# A nanobody against thioredoxin domain-containing protein 17

The nanobody covers a surface near the C-terminus of its target, thioredoxin domain-containing protein 17. A short strand leads into a run of glutamates, followed by a helix bearing leucine and methionine side chains and then an acidic tail.

Target sequence: MAHYEEVNVRGYDEFCQAVSERKGKDIFAYFSGDKDASGKSWCPDCVTAEPIVRGQMSHLPEGSVFIYCQVGERAYWKDSTNAFKKTLKLSGVPTLLRYGTPQKLVEEECFKADLVRMMFTED

Starting nanobody: QVQLQESGGGLVQPGGSLRLSCAASGSDFGGGNMGWYRQAPGKQREPVAISNSDGIPFYAEPVKGRFTISRDNAQNKVYLQMNSLKPEDTAVYYCWLFEKGSKKDSWGQGTQVTVSS

Predicted starting complex, target first:
Amino acid sequence: MAHYEEVNVRGYDEFCQAVSERKGKDIFAYFSGDKDASGKSWCPDCVTAEPIVRGQMSHLPEGSVFIYCQVGERAYWKDSTNAFKKTLKLSGVPTLLRYGTPQKLVEEECFKADLVRMMFTED
Amino acid sequence: QVQLQESGGGLVQPGGSLRLSCAASGSDFGGGNMGWYRQAPGKQREPVAISNSDGIPFYAEPVKGRFTISRDNAQNKVYLQMNSLKPEDTAVYYCWLFEKGSKKDSWGQGTQVTVSS
Repeated sequence: MAHYEEVNVRGYDEFCQAVSERKGKDIFAYFSGDKDASGKSWCPDCVTAEPIVRGQMSHLPEGSVFIYCQVGERAYWKDSTNAFKKTLKLSGVPTLLRYGTPQKLVEEECFKADLVRMMFTED
Repeated sequence: QVQLQESGGGLVQPGGSLRLSCAASGSDFGGGNMGWYRQAPGKQREPVAISNSDGIPFYAEPVKGRFTISRDNAQNKVYLQMNSLKPEDTAVYYCWLFEKGSKKDSWGQGTQVTVSS
């Protein structure tokens, strides 16, 4: 059973703050379109991917951080100048990445439990 | 239909090297996820090395540092360079493709790799 910290943030500024507070830790970040009042994301792929990603979280390294980041409303995300696209170079949602490395899974790549597990089990 | 053809398997001594090759035909698969799985006798098929749609490599822990995946999108090929081979690497190695958009896996027929003295 892996011991990891889960952090929930919304928007780019909160994401950056969460990262800055956890320097030196293994940080895995999952970016999803915002959930509505019923808890459902506007992003169909994010709805599909989330249970698959969560199903592999027992494989996270001991002492790692998992950041769940809502990227904003659909209109904000579709604006190509949003901070996630400009600064983090995200090309789509969902995205699962290991912060500070080139390792990432984008959109339907997050549907493959084997790929998610490989990312979590780096060593 | 995408078709995958592996080559390069064989018998090799411990510490030796092999290079697996996989040729894809039937569509332009640039930008898809490609890689290698393996299945040892009595075990489940497991991922070995994957090159994602951005060309970023992922390796299973037992092969990290010993195996290298590469791809040639112009020739629709993916390669697995296997160095420092161990008896535990003995398996049938399958080329794998996950096409963007279709969300379907495609598999090669497999190529046997046997590491034995």

All structures and binding outcomes here are computed, and none has been measured. Residues are numbered sequentially along each chain rather than by an antibody scheme. Target residues are labelled as such, and the rest belong to the nanobody.

In the starting model, CDR2 lies across the strand and the methionine-bearing helix, CDR3 meets the charged stretch from target E107 to K112, and framework residues reach target D114, M118 and E122. Each variant is built on and compared with the baseline, the best design so far.

## The phenylalanines and CDR2

F58E/F98G, in CDR2 and CDR3 respectively, is predicted to diminish binding severely. In the baseline, F58 rests against target Q103, L105, M118 and M119, while F98 lies against target E108 and K112. The variant cannot be placed reliably on the target, so its contacts are unknown. A charge in a greasy patch and the loss of a whole ring could both be costly, but the pair does not separate their effects. Neither swap is kept.

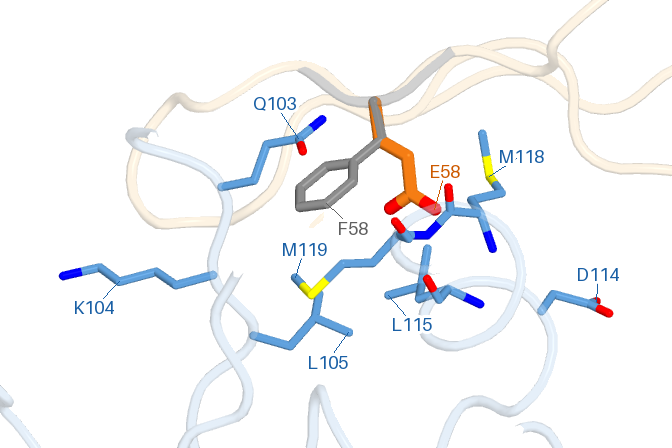
F58E, laid onto the baseline pose near target L105, M118 and M119, with the old side chain gray, the new one orange and target residues blue. In every panel, a dashed line is a polar contact in that particular model; a bond that most other predictions lack is treated as absent in the text.

S53A, in CDR2, leaves predicted binding about the same. Serine hydrogen-bonds to target E109 through both backbone and side chain, whereas alanine only grazes it. Those bonds seem to bring little net benefit in this setting, and the baseline stays as it is.

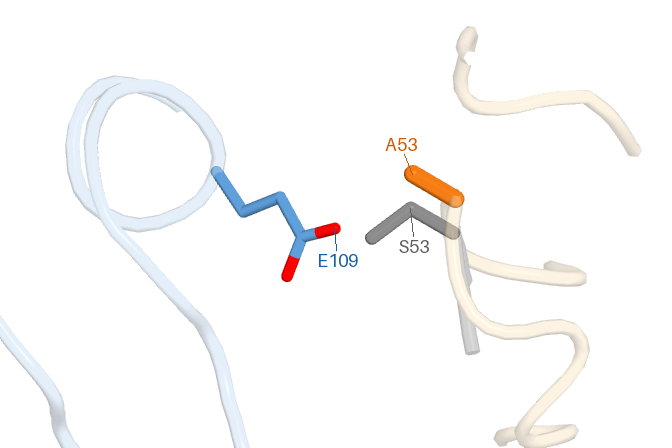
S53A beside target E109.

With F58Y, predicted binding is weaker. Tyrosine keeps the contacts with target Q103, M118 and M119 and adds a hydrogen bond to the backbone of target K104, but it loses target L105. The new bond probably fails to repay the cost of fitting a hydroxyl into a largely nonpolar site. F58 stays.

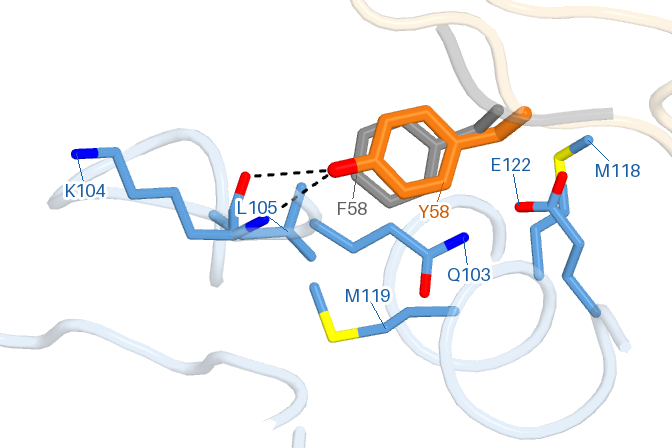
F58Y among target Q103, K104, L105, M118 and M119.

## CDR1 and the far end of CDR2

N33V, in CDR1, is predicted to boost binding greatly. Both side chains sit against target E109, but valine can cover the glutamate's carbon stem without burying a polar amide, which may explain the gain. The interface also shifts elsewhere: the Y59 backbone bonds to target E122 and W96 meets target K112, while I56 leaves target Q103 and E61 approaches the like charge of target D123. This variant becomes the baseline.

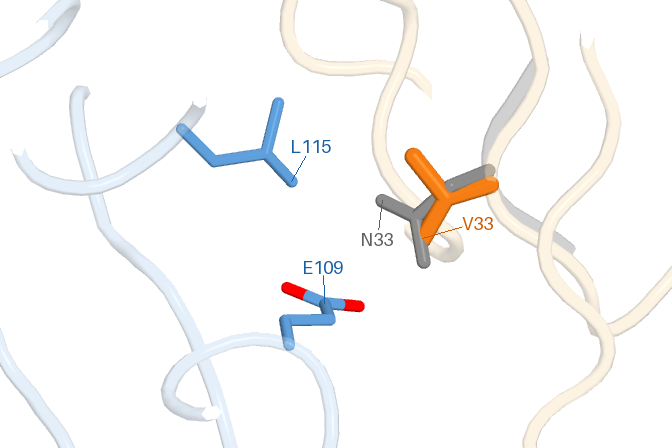
N33V with target E109 and L115.

Y59F, in CDR2, is predicted to be tolerated, with no clear gain. The hydrogen bond to target E122 comes from the backbone and so survives removal of the hydroxyl, although neighbouring F58 loses touch with target Q103. Y59 is retained.

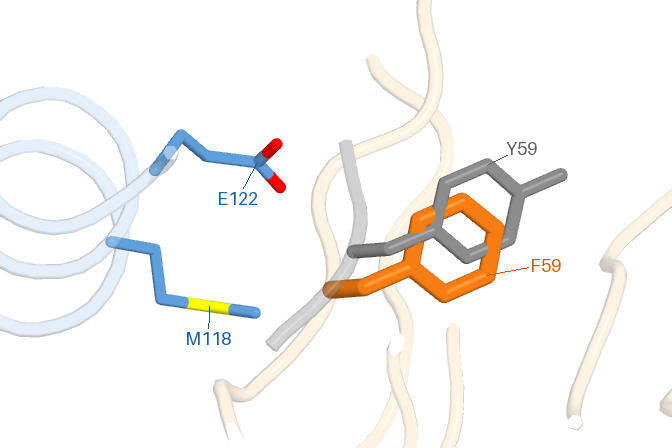
Y59F near target M118 and E122.

## CDR3 and the edges of the interface

F98Y makes little difference to predicted binding. The ring still lies against target E108 and K112, and the new hydroxyl bonds to the backbone of target E108. Meanwhile K100 loses its hydrogen bond to the backbone of target V106, so gain and loss may cancel. The swap is not carried forward.

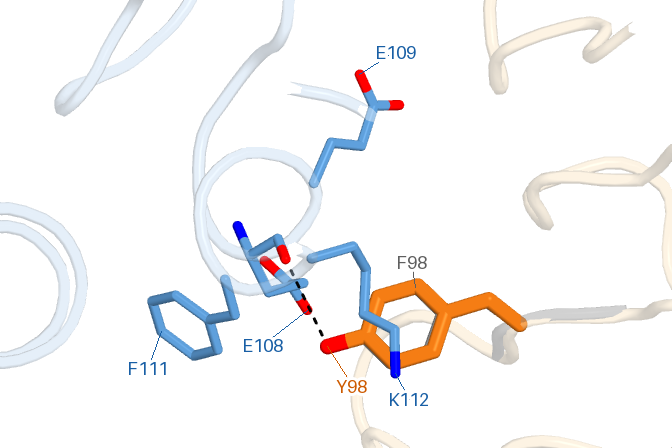
F98Y beside target E108 and K112.

The CDR3 swap W96F is predicted to bind about as well as the baseline. Tryptophan touches target K112 and L115, while the smaller ring only brushes target K112. V33 picks up contact with target L115, perhaps compensating, and K100 again loses its bond to target V106. W96 stays.

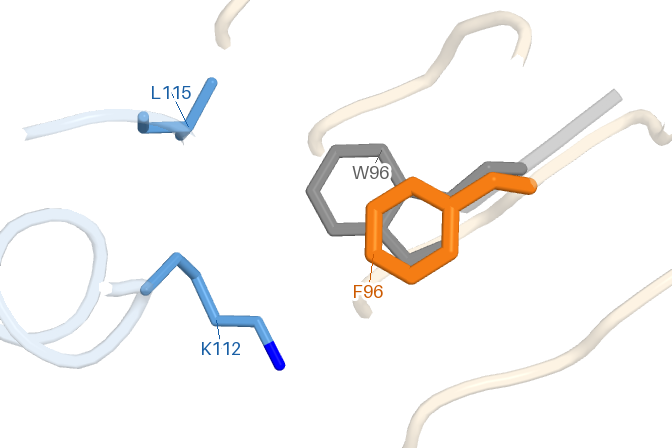
W96F with target K112 and L115.

D54S/K103G, spanning CDR2 and CDR3, is predicted to be neutral. In the baseline, D54 only skims target K104, and K103 leans on target E108 and F111. Neither replacement holds a lasting contact. I56 and K100 also shed contacts, while F58 gains target L115. Both swapped side chains appear dispensable here, but the pair is not adopted.

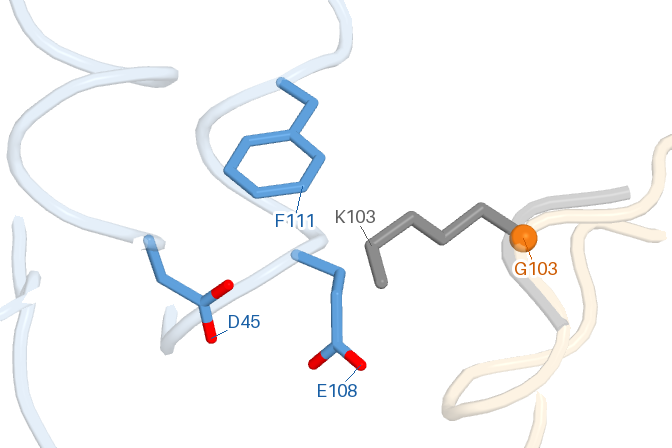
K103G near target D45, E108 and F111.

F98L is predicted to bind worse. Leucine still reaches target E108 and K112 and even adds target E109. Elsewhere, however, the S53 backbone loses its bond to target E109, I56 leaves target K104, and K100 releases the backbone of target V106. Since tyrosine is tolerated at position 98, a flat ring may seat the nanobody in a way that a branched side chain cannot. F98 remains.

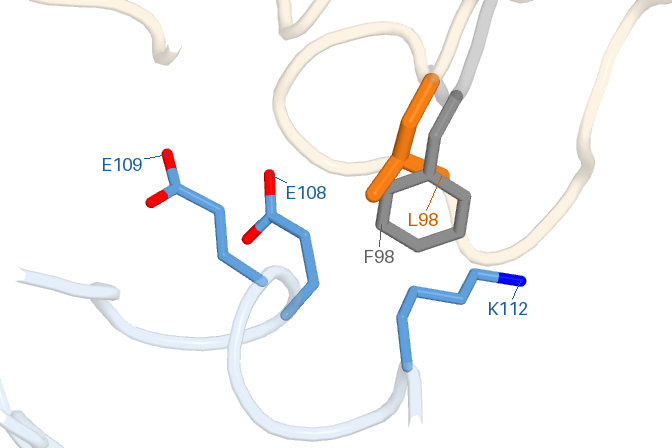
F98L against target E108, E109 and K112.

## CDR2 across the strand and helix

D54E/I56W leaves predicted binding essentially unchanged. Glutamate, like aspartate, makes only glancing contact with target K104. Tryptophan keeps isoleucine's contact with target P102 but trades target K104 for Q103. F58 in turn exchanges target Q103 for L115, and K100 loses a salt bridge to target E109. The added bulk seems merely to redistribute contacts, and both swaps are set aside.

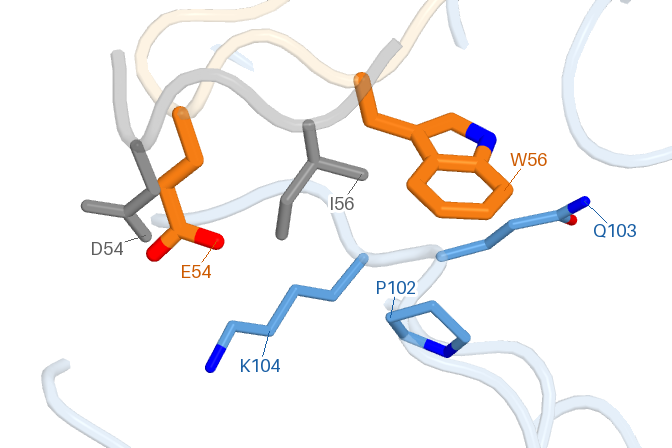
D54E/I56W along target P102, Q103 and K104.

S53A, now on the baseline containing V33, is predicted to be advantageous. Alanine gives up the side-chain hydrogen bond to target E109 but this time keeps the backbone one. The two backgrounds tested differ only by N33V, so valine may help hold that backbone bond in place, leaving the hydroxyl a needless polar group to strip of water. A53 joins the baseline.

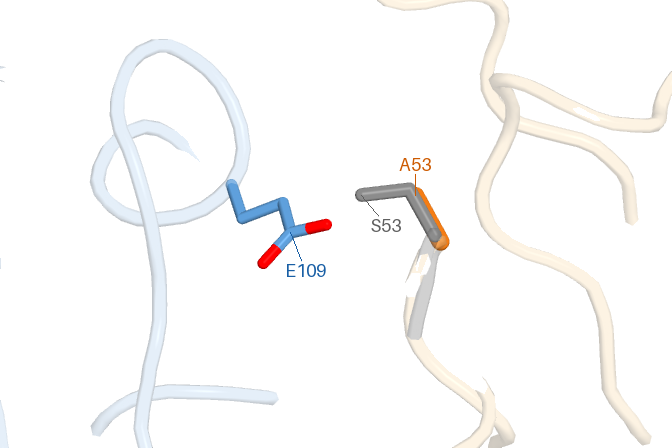
S53A next to target E109.

F58L is predicted to be tolerated, without improving on the baseline. Leucine holds on to target Q103, L105 and M118 and lets go of target L115 and M119, while W96 gains target L115. Set beside F58Y, this suggests that nonpolar contact around target L105 matters more than an aromatic ring. F58 is kept.

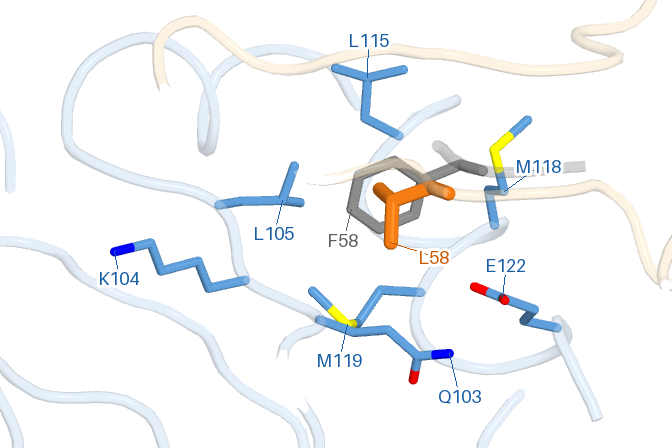
F58L among target Q103, L105, L115, M118 and M119.

## The salt bridges

K100H, in CDR3, is predicted to be severely damaging. Lysine forms salt bridges with target E107 and E109, bonds to the backbone of target V106 and lies along target E108 and E109. Histidine keeps that packing and hydrogen-bonds to target E109, but the salt bridges and the backbone bond vanish. N52 and A53 also lose their hold on target E109. Shorter and mostly uncharged, histidine is probably a poor match for this acidic cluster, and K100 stays.

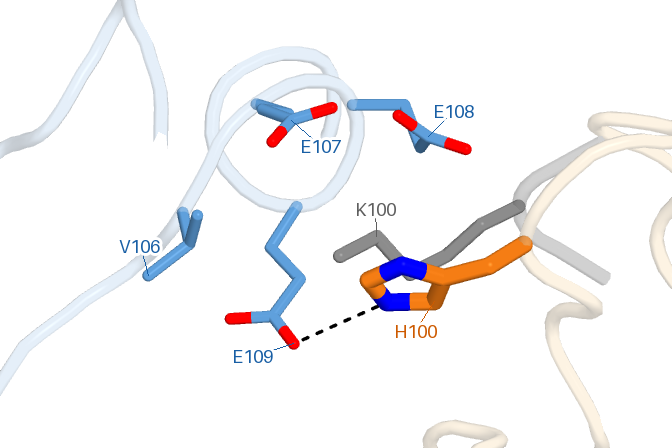
K100H with target V106, E107, E108 and E109.

For D54Y/D105P, predicted binding is weaker. Tyrosine replaces a salt bridge to target K104 with packing against target K104 and V106 and a hydrogen bond to target S91. Proline, in CDR3, removes the salt bridge to target K112. In the same loop, F98 loses target E108 and K100 loses its bond to target V106. Proline may be distorting CDR3, but neither swap is tested alone. Both are dropped.

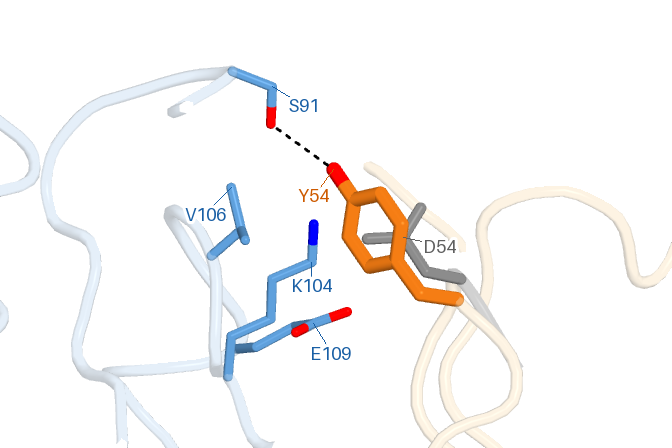
D54Y near target S91, K104 and V106.

D54E on its own is predicted to bind much like the baseline. Either acid forms a salt bridge with target K104, whose flexible side chain can presumably accommodate the extra methylene. D54 is retained.

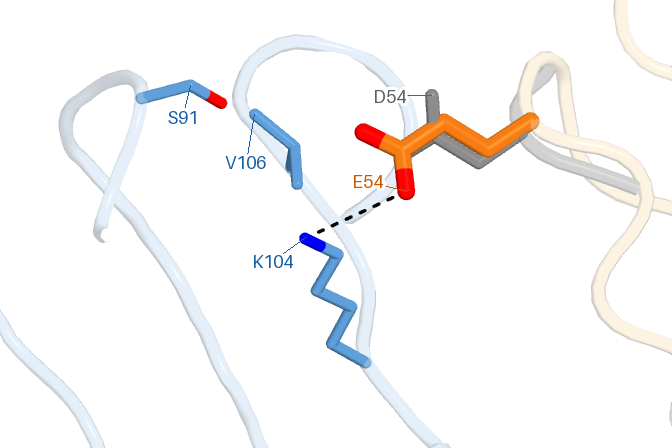
D54E with target S91, K104 and V106.

## CDR1 and the length of CDR2

M34V/N52T is predicted to boost binding. Position 34, in CDR1, has no persistent target contact with either side chain. In CDR2, asparagine hydrogen-bonds to target E109 and the backbone of target K104, and threonine gives up these bonds while still resting against target E109. The contacts do not explain the gain. The β-branched residues might steady the loops, but neither can be credited separately. Both enter the baseline.

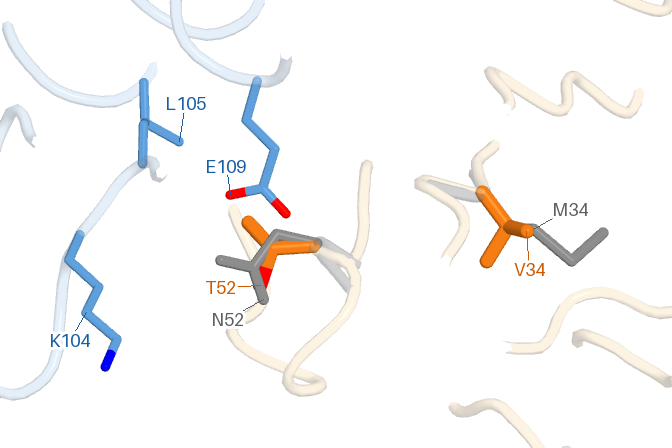
M34V/N52T with target K104, L105 and E109.

Y59I has no clear effect on predicted binding. The backbone hydrogen bond to target E122 gives way to faint contact with target M118 and E122, and K64 no longer rests against target E122. This suggests that the acidic tail contributes little. The baseline keeps Y59.

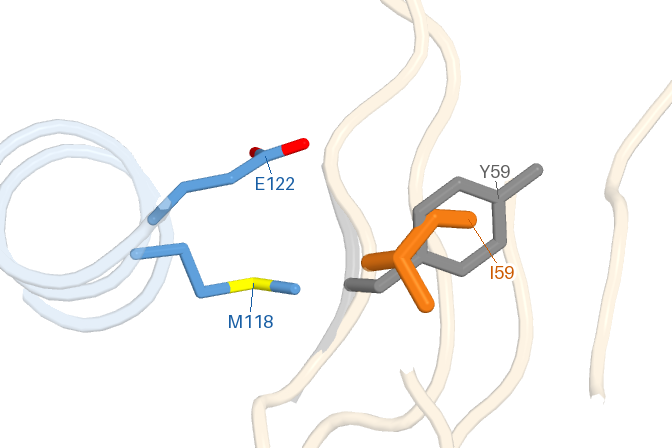
Y59I beside target M118 and E122.

D54N is predicted to be neutral. In this baseline the aspartate scarcely reaches target K104, and asparagine makes no stable contact. I56 also slips away from target K104. The charge at position 54 thus appears optional, and the swap is not kept.

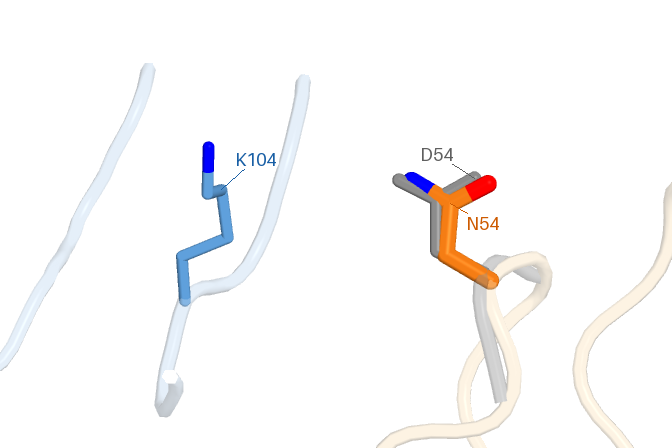
D54N near target K104.

## The whole interface

The best design carries N33V/M34V/N52T/S53A. It is predicted to bind far better than the starting nanobody, and its interface is modelled with confidence.

Final nanobody: QVQLQESGGGLVQPGGSLRLSCAASGSDFGGGVVGWYRQAPGKQREPVAISTADGIPFYAEPVKGRFTISRDNAQNKVYLQMNSLKPEDTAVYYCWLFEKGSKKDSWGQGTQVTVSS

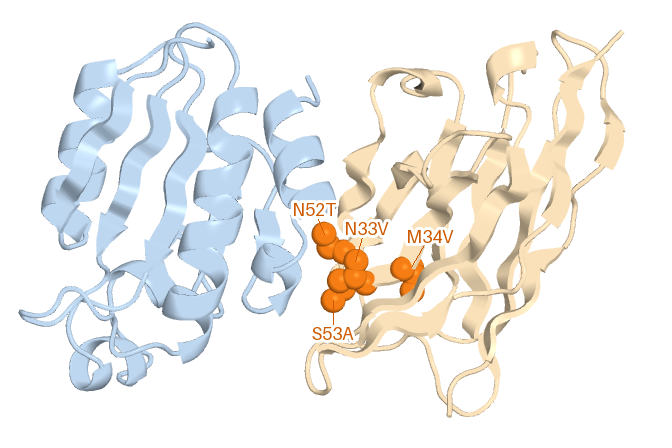
The final complex, with the target pale blue, the nanobody pale orange and the side chains changed by N33V/M34V/N52T/S53A as orange spheres.

The predictions favor a binder organized around the target's acidic run, E107 to E109. Lysine at position 100 supplies the reach and positive charge to pair with it. Around target E109, compact and less polar side chains do well: valine at 33, alanine at 53 once that valine is present, and threonine at 52, tested only together with valine at 34.

On either side, the predictions favor a nonpolar residue at 58, phenylalanine or leucine, against target L105 and M118, and an aromatic ring at 98, phenylalanine or tyrosine, against target E108 and K112. Y37, P47 and I50 also cover the target's helix, but no variant tests them. Positions 54, 56, 59, 96 and 103 each accept at least one replacement with little predicted change.

The swaps to avoid are histidine at 100, tyrosine at 58 and leucine at 98, along with the pairs F58E/F98G and D54Y/D105P. Added hydrogen bonds are a poor guide on this surface: the tyrosines that make new ones bring no predicted gain, while some variants that give them up are predicted to bind better.